The starting design is a 91-residue minibinder set against a nucleoside deaminase from Deinococcus.

Target sequence: MTWADLSPGWQAAWAQSWEAYQTGNIPVGAAIVDPAGAVLAVGRNRTREARQVQGVISGHDLAHAEVNALLALPELPHEVTQTLTLLTTVEPCPQCAGTLVMGPVRRLSYAAADPWAGSADLLRDHPYMSLKMEAVSRGPEEVSRAAATL

Starting binder: MKMRFFVEYNGKVKEVELTNEDGVLFFLIQLLADREFLERAKIRAELDGEELSEEEIQELFDKAERFWNKADKEEETQEEFVERMLREVEN

Folding the sequences together gives this model.
């Protein structure tokens, strides 16, 4: 799989991871997409830069990519937000799993597993969290790419 | 390759298994970003079942820190970075 094979959402997520890496942050990026693949919001890790709380959070241990993507999502009707997917380059930690569940987005796709802090299993198995999630999957989807070329 | 880390903290041990170099770098970066935890943790590692020395483990951290703080990141493009990361996901 190459850069050109990625959906716009995954391109946006990894562009955010690249920017985090370039700025001395932890290289994690996220994007929120609709069913047509349009990118509605992006976020990156900002834990190691100057403190900021306007529009994004930064300079704070909580300033994770997924949190910033969810904070950047405009206010939208529930009919719309229920259809959205959070794409993230690395398996969400416990904070990001919980932030996702407490927000309006009901679908997650993550690329790399994180055996240190990854907690996507909470979204599958925790009684409260699993009740609220519509989908938890791995990406980028070779199946989705293959289906698009048929 | 198979790298195993055993991270001991507060008398508890968490084992982390990683099968590629970029996964090892990301894991070590997460620890380097958490310096207070790292200073109090005890870390052992095995490469393909063979225990690493303290010196060999320190070299892994030094490599990760150089990689993370590399001043010449401009030599790698965004596409090259992403395609490198995608190889980890695919394997």
């Amino acid at each position: 799989m190459t850069w050109a094979d990625l959906s716009p959402g995954w391109q946006a997520a990894w562009a955010q991871s690249w920017e985090a890496y370039q700025t001395g942050n932890i290289p994690v990026g996220a994007a929120i997409v609709d069913p047509a693949g349009a990118v509605l919001a992006v976020g990156r890790n900002r834990t190691r830069e100057a403190r900021q709380v306007q529009g994004v959070i930064s300079g704070h241990d909580l300033a994770h990519a997924e949190v910033n993507a969810l904070l950047a999502l405009p206010e939208l009707p529930h009919e719309v937000t229920q259809t959205l997917t959070l794409l993230t380059t690395v398996e969400p930690c416990p904070q990001c799993a919980g932030t996702l569940v407490m927000g309006p987005v009901r679908r997650l796709s993550y690329a790399a597993a994180d055996p240190w802090a990854g907690s996507a299993d909470l979204l599958r198995d925790h009684p409260y969290m699993s009740l609220k999630m519509e989908a938890v999957s791995r990406g980028p989807e070779e199946v989705s790419r293959a289906a698009a070329t048929l | 390759m198979k790298m195993r880390f055993f991270v001991e903290y507060n008398g508890k041990v968490k084992e982390v298994e990683l099968t590629n170099e970029d996964g090892v770098l990301f894991f070590l970066i997460q620890l380097l970003a958490d310096r207070e935890f790292l200073e109090r943790a005890k870390i052992r590692a095995e490469l393909d079942g063979e225990e690493l020395s303290e010196e060999e483990i320190q070299e892994l951290f030094d490599k990760a820190e150089r990689f993370w703080n590399k001043a010449d990141k401009e030599e790698e493009t965004q596409e090259e970075f992403v395609e490198r990361m995608l190889r980890e996901v695919e394997n």

The binder's V7, K14, V16, F27, Q30, L31 and F37 gather around the target's loop residue W116. Its third helix meets the target near Y21, and its fourth runs along the target's W3, W14 and W18.

All structures and outcomes here are computed predictions, not measurements. Each candidate makes one swap in the baseline, the best binder so far.

## Candidate 1: V16A

How does predicted binding shift, if at all, with V16A?

Result: It doesn't shift appreciably. On the binder's second strand, alanine still reaches the target's P115 and W116, as valine did, and binder K14 gains a hydrogen bond to the P115 backbone. Valine's extra bulk seems dispensable.

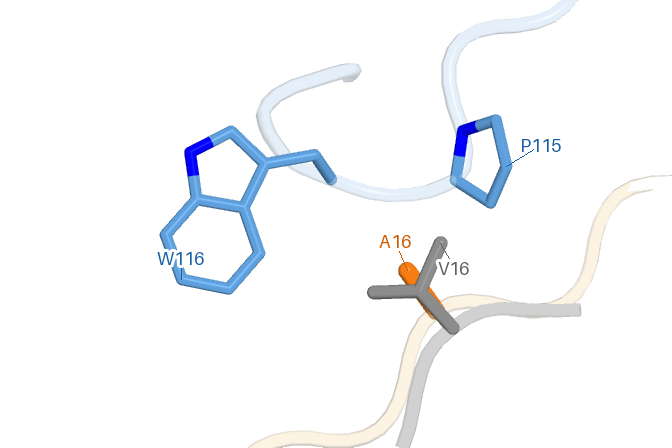
V16A beside target P115 and W116, with the old side chain gray, the new one orange and target residues blue. Each close-up shows one of several predicted models, with close polar atoms joined by dashes; the description keeps to bonds found in a majority of the models.

## Candidate 2: L86E

How is L86E predicted to bind compared with the baseline?

Result: More weakly. Leucine in the fourth helix nestles among the target's M1, L6, W14 and P140, whereas glutamate makes no lasting contact. Binder K73 also loses target Y21, and binder E83 loses target T2. A charged group is probably costly in this nonpolar patch.

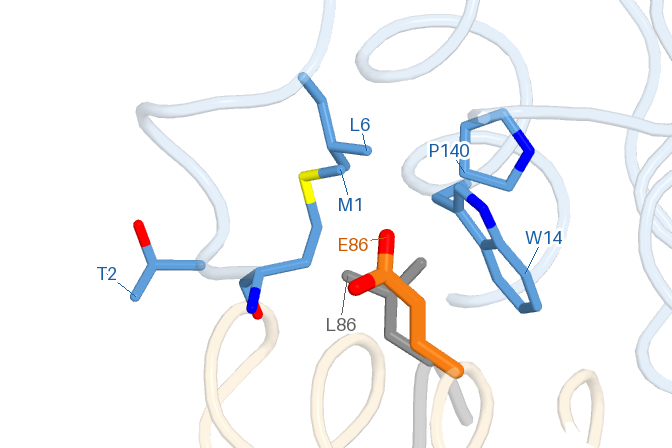
L86E with target M1, T2, L6, W14 and P140.

## Candidate 3: F37W

Would adopting F37W improve predicted binding?

Result: No, it's a lateral change. Both aromatics lie against the target's W116 from the second helix, and the larger ring finds no new partner.

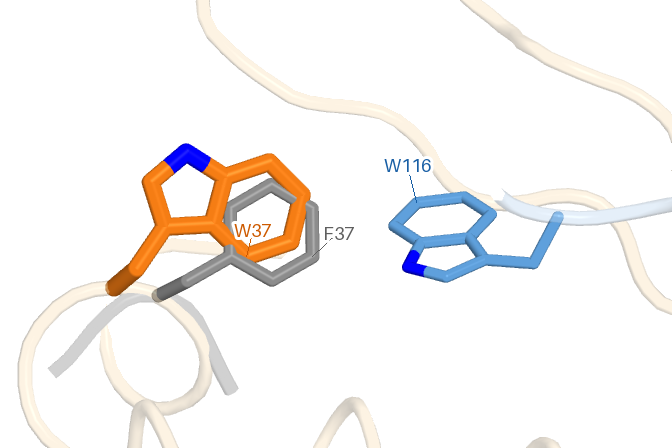
F37W beside target W116.

## Candidate 4: K73V

Does K73V shift predicted binding?

Result: It stays about level. Lysine in the third helix touches the target's Y21 and Q22 and hydrogen-bonds to the Y21 backbone, while valine only grazes Y21. Binder K70 picks up the Y21 contact and hydrogen bond, which may compensate.

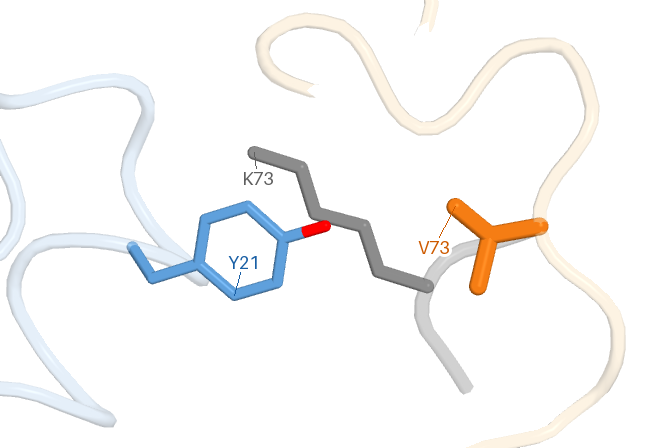
K73V near target Y21, with the old binder overlaid on the new pose.

## Candidate 5: F37Q

How does F37Q compare with the baseline in predicted binding?

Result: About the same. Glutamine gives up most of phenylalanine's contact with target W116, while binder V89 gains contact with target W14. Since tryptophan also changes little, position 37 appears not to depend on a ring.

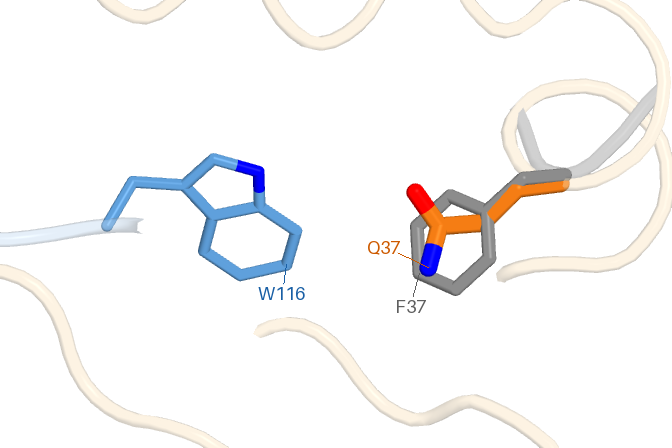
F37Q beside target W116.

## Candidate 6: M3A

Is M3A a predicted improvement?

Result: No, it's a sideways step. Neither methionine nor alanine at this first-strand position holds a contact with the target, so trimming it costs the interface nothing evident.

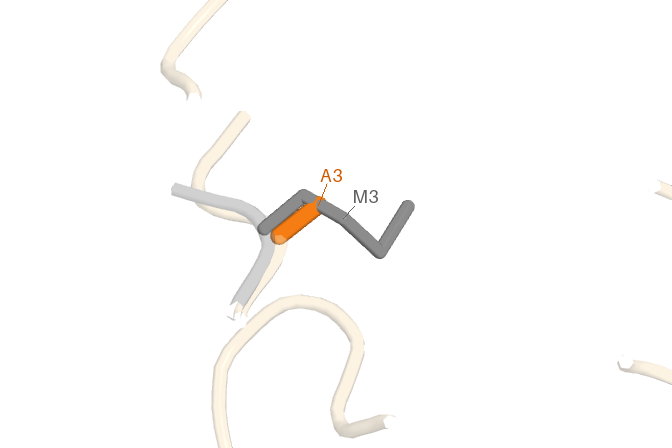
M3A, with no target residue close enough to draw.

## Candidate 7: E76M

Which way, if any, does E76M move predicted binding?

Result: Upward, and it becomes the baseline. Both side chains at this binder loop position only brush the target's W18 and Y21, so the contacts don't explain the gain. An uncharged, nonpolar residue may simply suit the edge of these aromatic rings better.

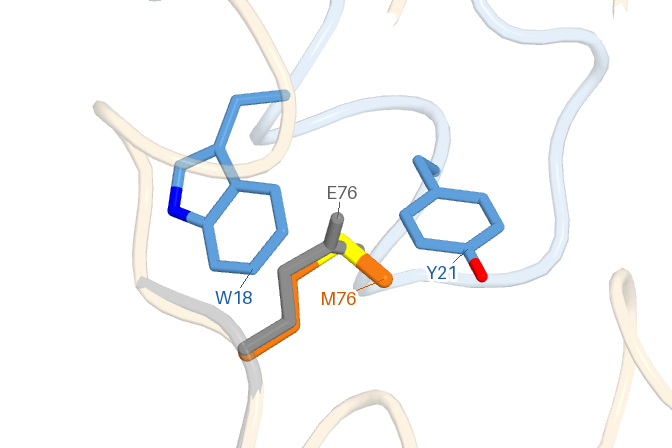
E76M near target W18 and Y21.

## Candidate 8: A71E

How is A71E expected to bind relative to the new baseline?

Result: Much as the baseline does. Neither alanine nor glutamate engages the target steadily from this spot in the third helix. Binder K70 gains contact with target Y21 and a hydrogen bond to its backbone, without evident benefit.

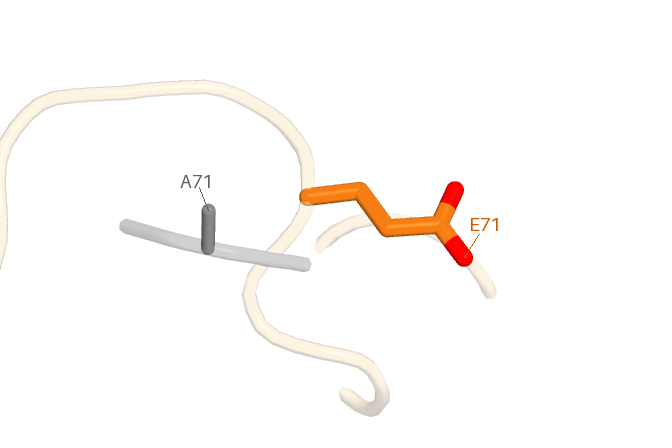
A71E, with the old binder overlaid on the new pose and no target residue close enough to draw.

## Candidate 9: V82P

Would switching to V82P strengthen predicted binding?

Result: No, it's a setback. Proline keeps valine's contacts with target W3 and W14 and adds L6, and binder K70, Q78 and F81 gain contacts too. But binder E83 loses its hydrogen bond to the target's W3 backbone, binder L86 loses target L6, and binder V89 loses target A111. Proline lacks a backbone amide hydrogen and probably distorts the fourth helix, displacing residues further along.

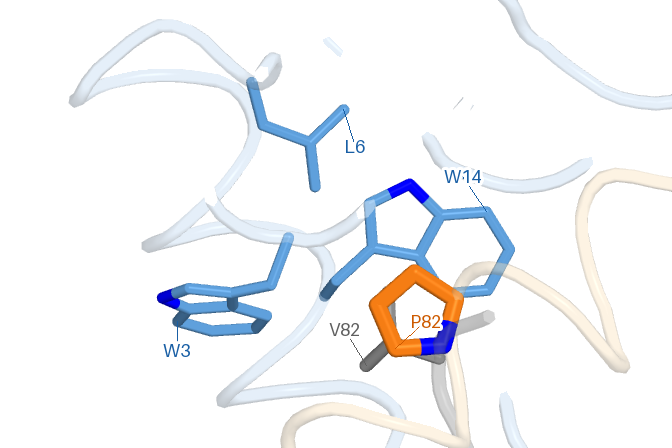
V82P with target W3, L6 and W14.

## Candidate 10: N91F

What shift in binding, if any, is predicted for N91F?

Result: None to speak of. The binder's last residue makes no stable target contact as asparagine or phenylalanine. Binder M85 gains target W14, while binder E90 loses its hydrogen bond to the target's M1 backbone.

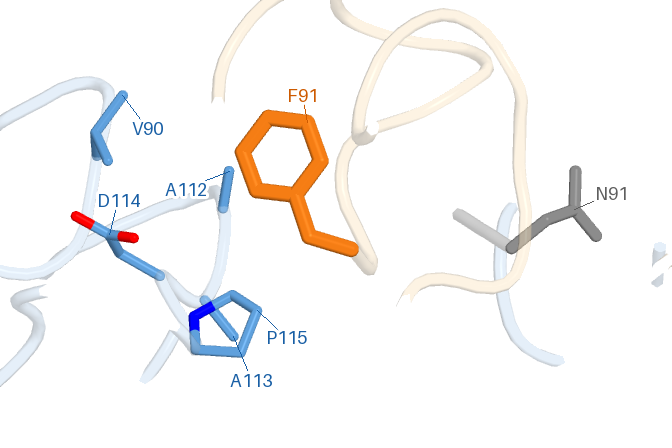
N91F near target V90, A112, A113, D114 and P115, with the old binder overlaid on the new pose.

## Candidate 11: K73A

How does K73A's modelled binding compare with the baseline's?

Result: It is about equal. Alanine drops lysine's contact with target Y21, but binder K70 steps in, touching target Y21 and Q22 and hydrogen-bonding to the Y21 backbone. As with valine, the neighboring lysine seems to cover the loss.

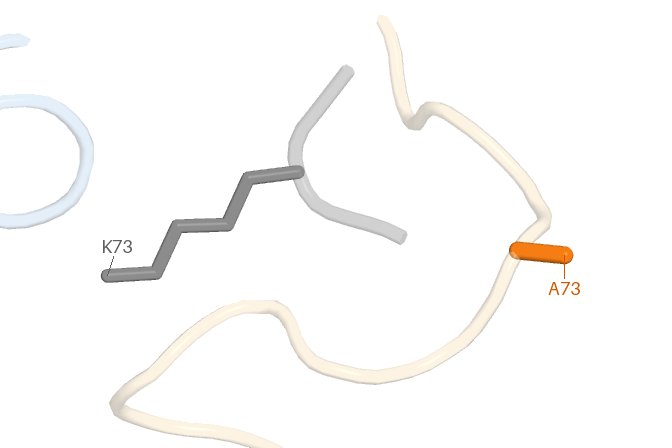
K73A, with the old binder overlaid on the new pose and no target residue close enough to draw.

## Candidate 12: E83Q

Would E83Q improve on the baseline's predicted binding?

Result: No, the two are comparable. In the fourth helix, glutamine keeps glutamate's contact with target T2 but hydrogen-bonds to the backbone of M1 instead of W3. Binder L86 also reaches target T2. A polar group seems sufficient here, charged or not.

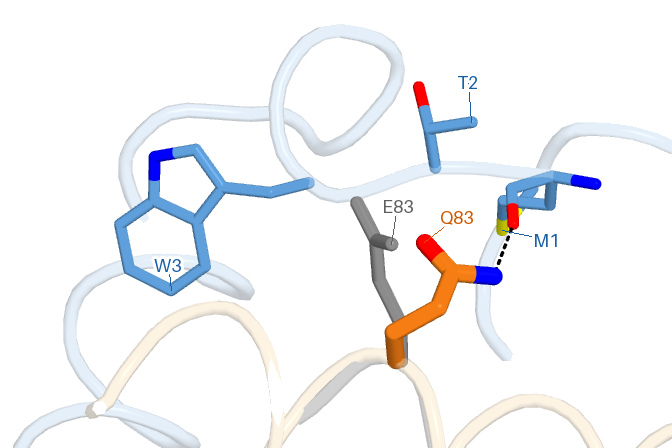
E83Q with target M1, T2 and W3.

## Candidate 13: E79M

Does computed binding move with E79M?

Result: It holds about steady. Glutamate and methionine both rest against target W3 from the fourth helix, perhaps because either offers a carbon chain to the ring. Removing the charge brings no clear advantage.

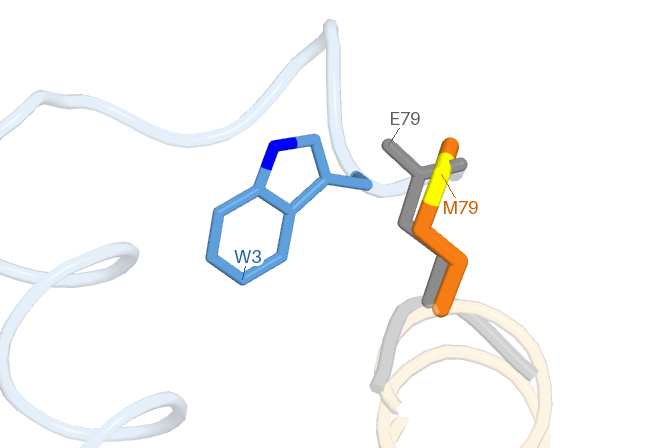
E79M beside target W3.

## Candidate 14: F26M

How tightly is F26M predicted to bind, relative to the baseline?

Result: About as tightly. Phenylalanine in the binder's first helix spans the target's I26, P27, V28 and V90, while methionine retains only P27. The contacts don't explain why this loss is tolerated.

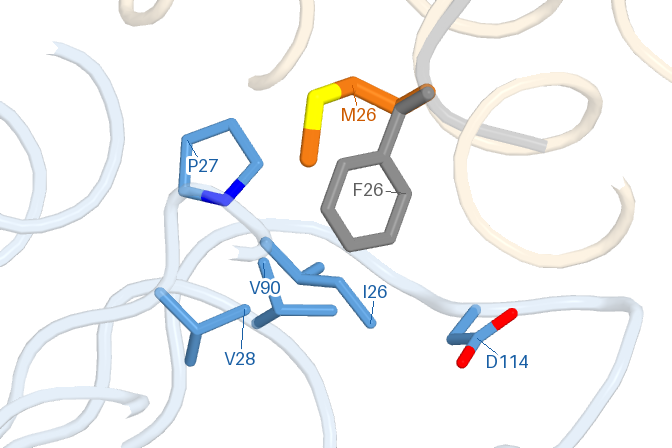
F26M with target I26, P27, V28, V90 and D114.

## Candidate 15: E88W

Would replacing the baseline with E88W improve predicted binding?

Result: Yes, and it becomes the baseline. Glutamate, late in the fourth helix, has no regular target partner, but tryptophan reaches the target's V90 and A112. Binder L86 also gains target T2, and binder V89 gains target W14. Those secondary contacts each appear in level candidates too, so the ring covering nonpolar surface is the likelier cause.

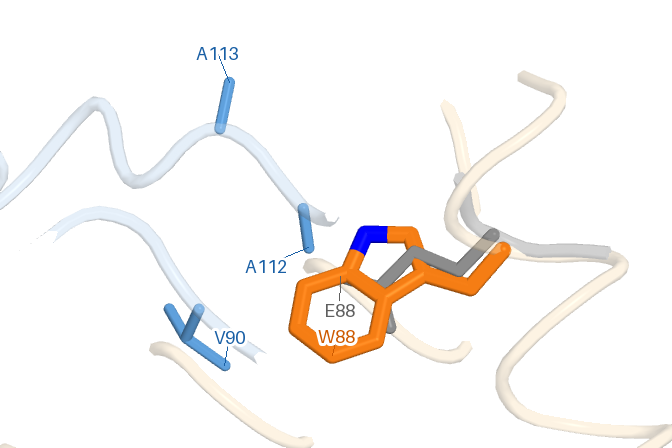
E88W with target V90, A112 and A113.

## Candidate 16: I43V

How, if at all, does I43V shift predicted binding?

Result: It hardly moves. Neither isoleucine nor the smaller valine maintains contact with the target from the third strand.

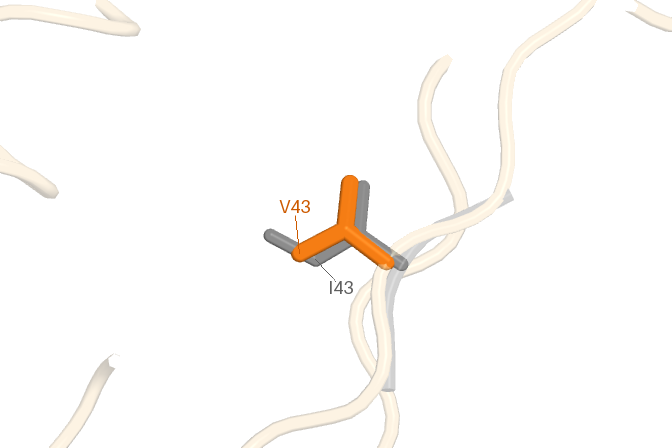
I43V, with no target residue close enough to draw.

## The final design

The best design carries E76M+E88W. It is predicted to bind better than the start, and its interface is modelled with confidence.

Final binder: MKMRFFVEYNGKVKEVELTNEDGVLFFLIQLLADREFLERAKIRAELDGEELSEEEIQELFDKAERFWNKADKEEMTQEEFVERMLRWVEN

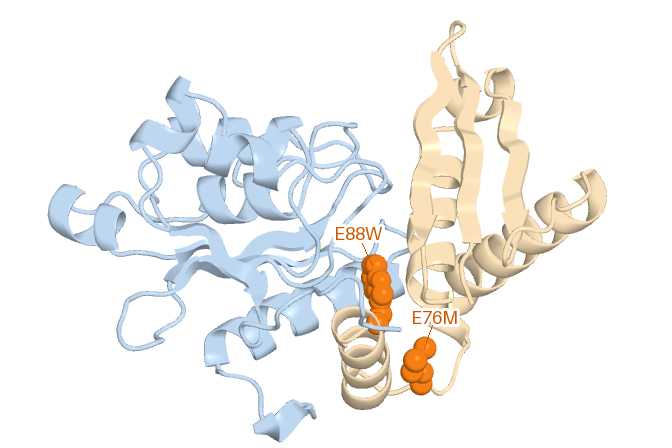
The whole final complex, with the target pale blue, the binder pale orange and side chains that differ from the start as orange spheres.

## What this target wants

The predictions favor an unbroken fourth helix with a nonpolar face: V82 against target W3 and W14, L86 among target M1, L6, W14 and P140, and a large aromatic at 88 over target V90 and A112. They also prefer methionine to glutamate at binder position 76, for less clear reasons.

The modelled interface also rests on the largely nonpolar cradle around target W116, binder Q30's hydrogen bond to target D114, and binder F67, W68 and F81 around target Y21 and N25, though many of these positions are untested. Binder positions 16, 26, 37, 73, 79 and 83 tolerate the individual swaps tried.

The changes to avoid, by these predictions, are a negative charge at binder position 86 and proline at 82. Added hydrophobic bulk looks most useful where it reaches uncovered nonpolar target surface.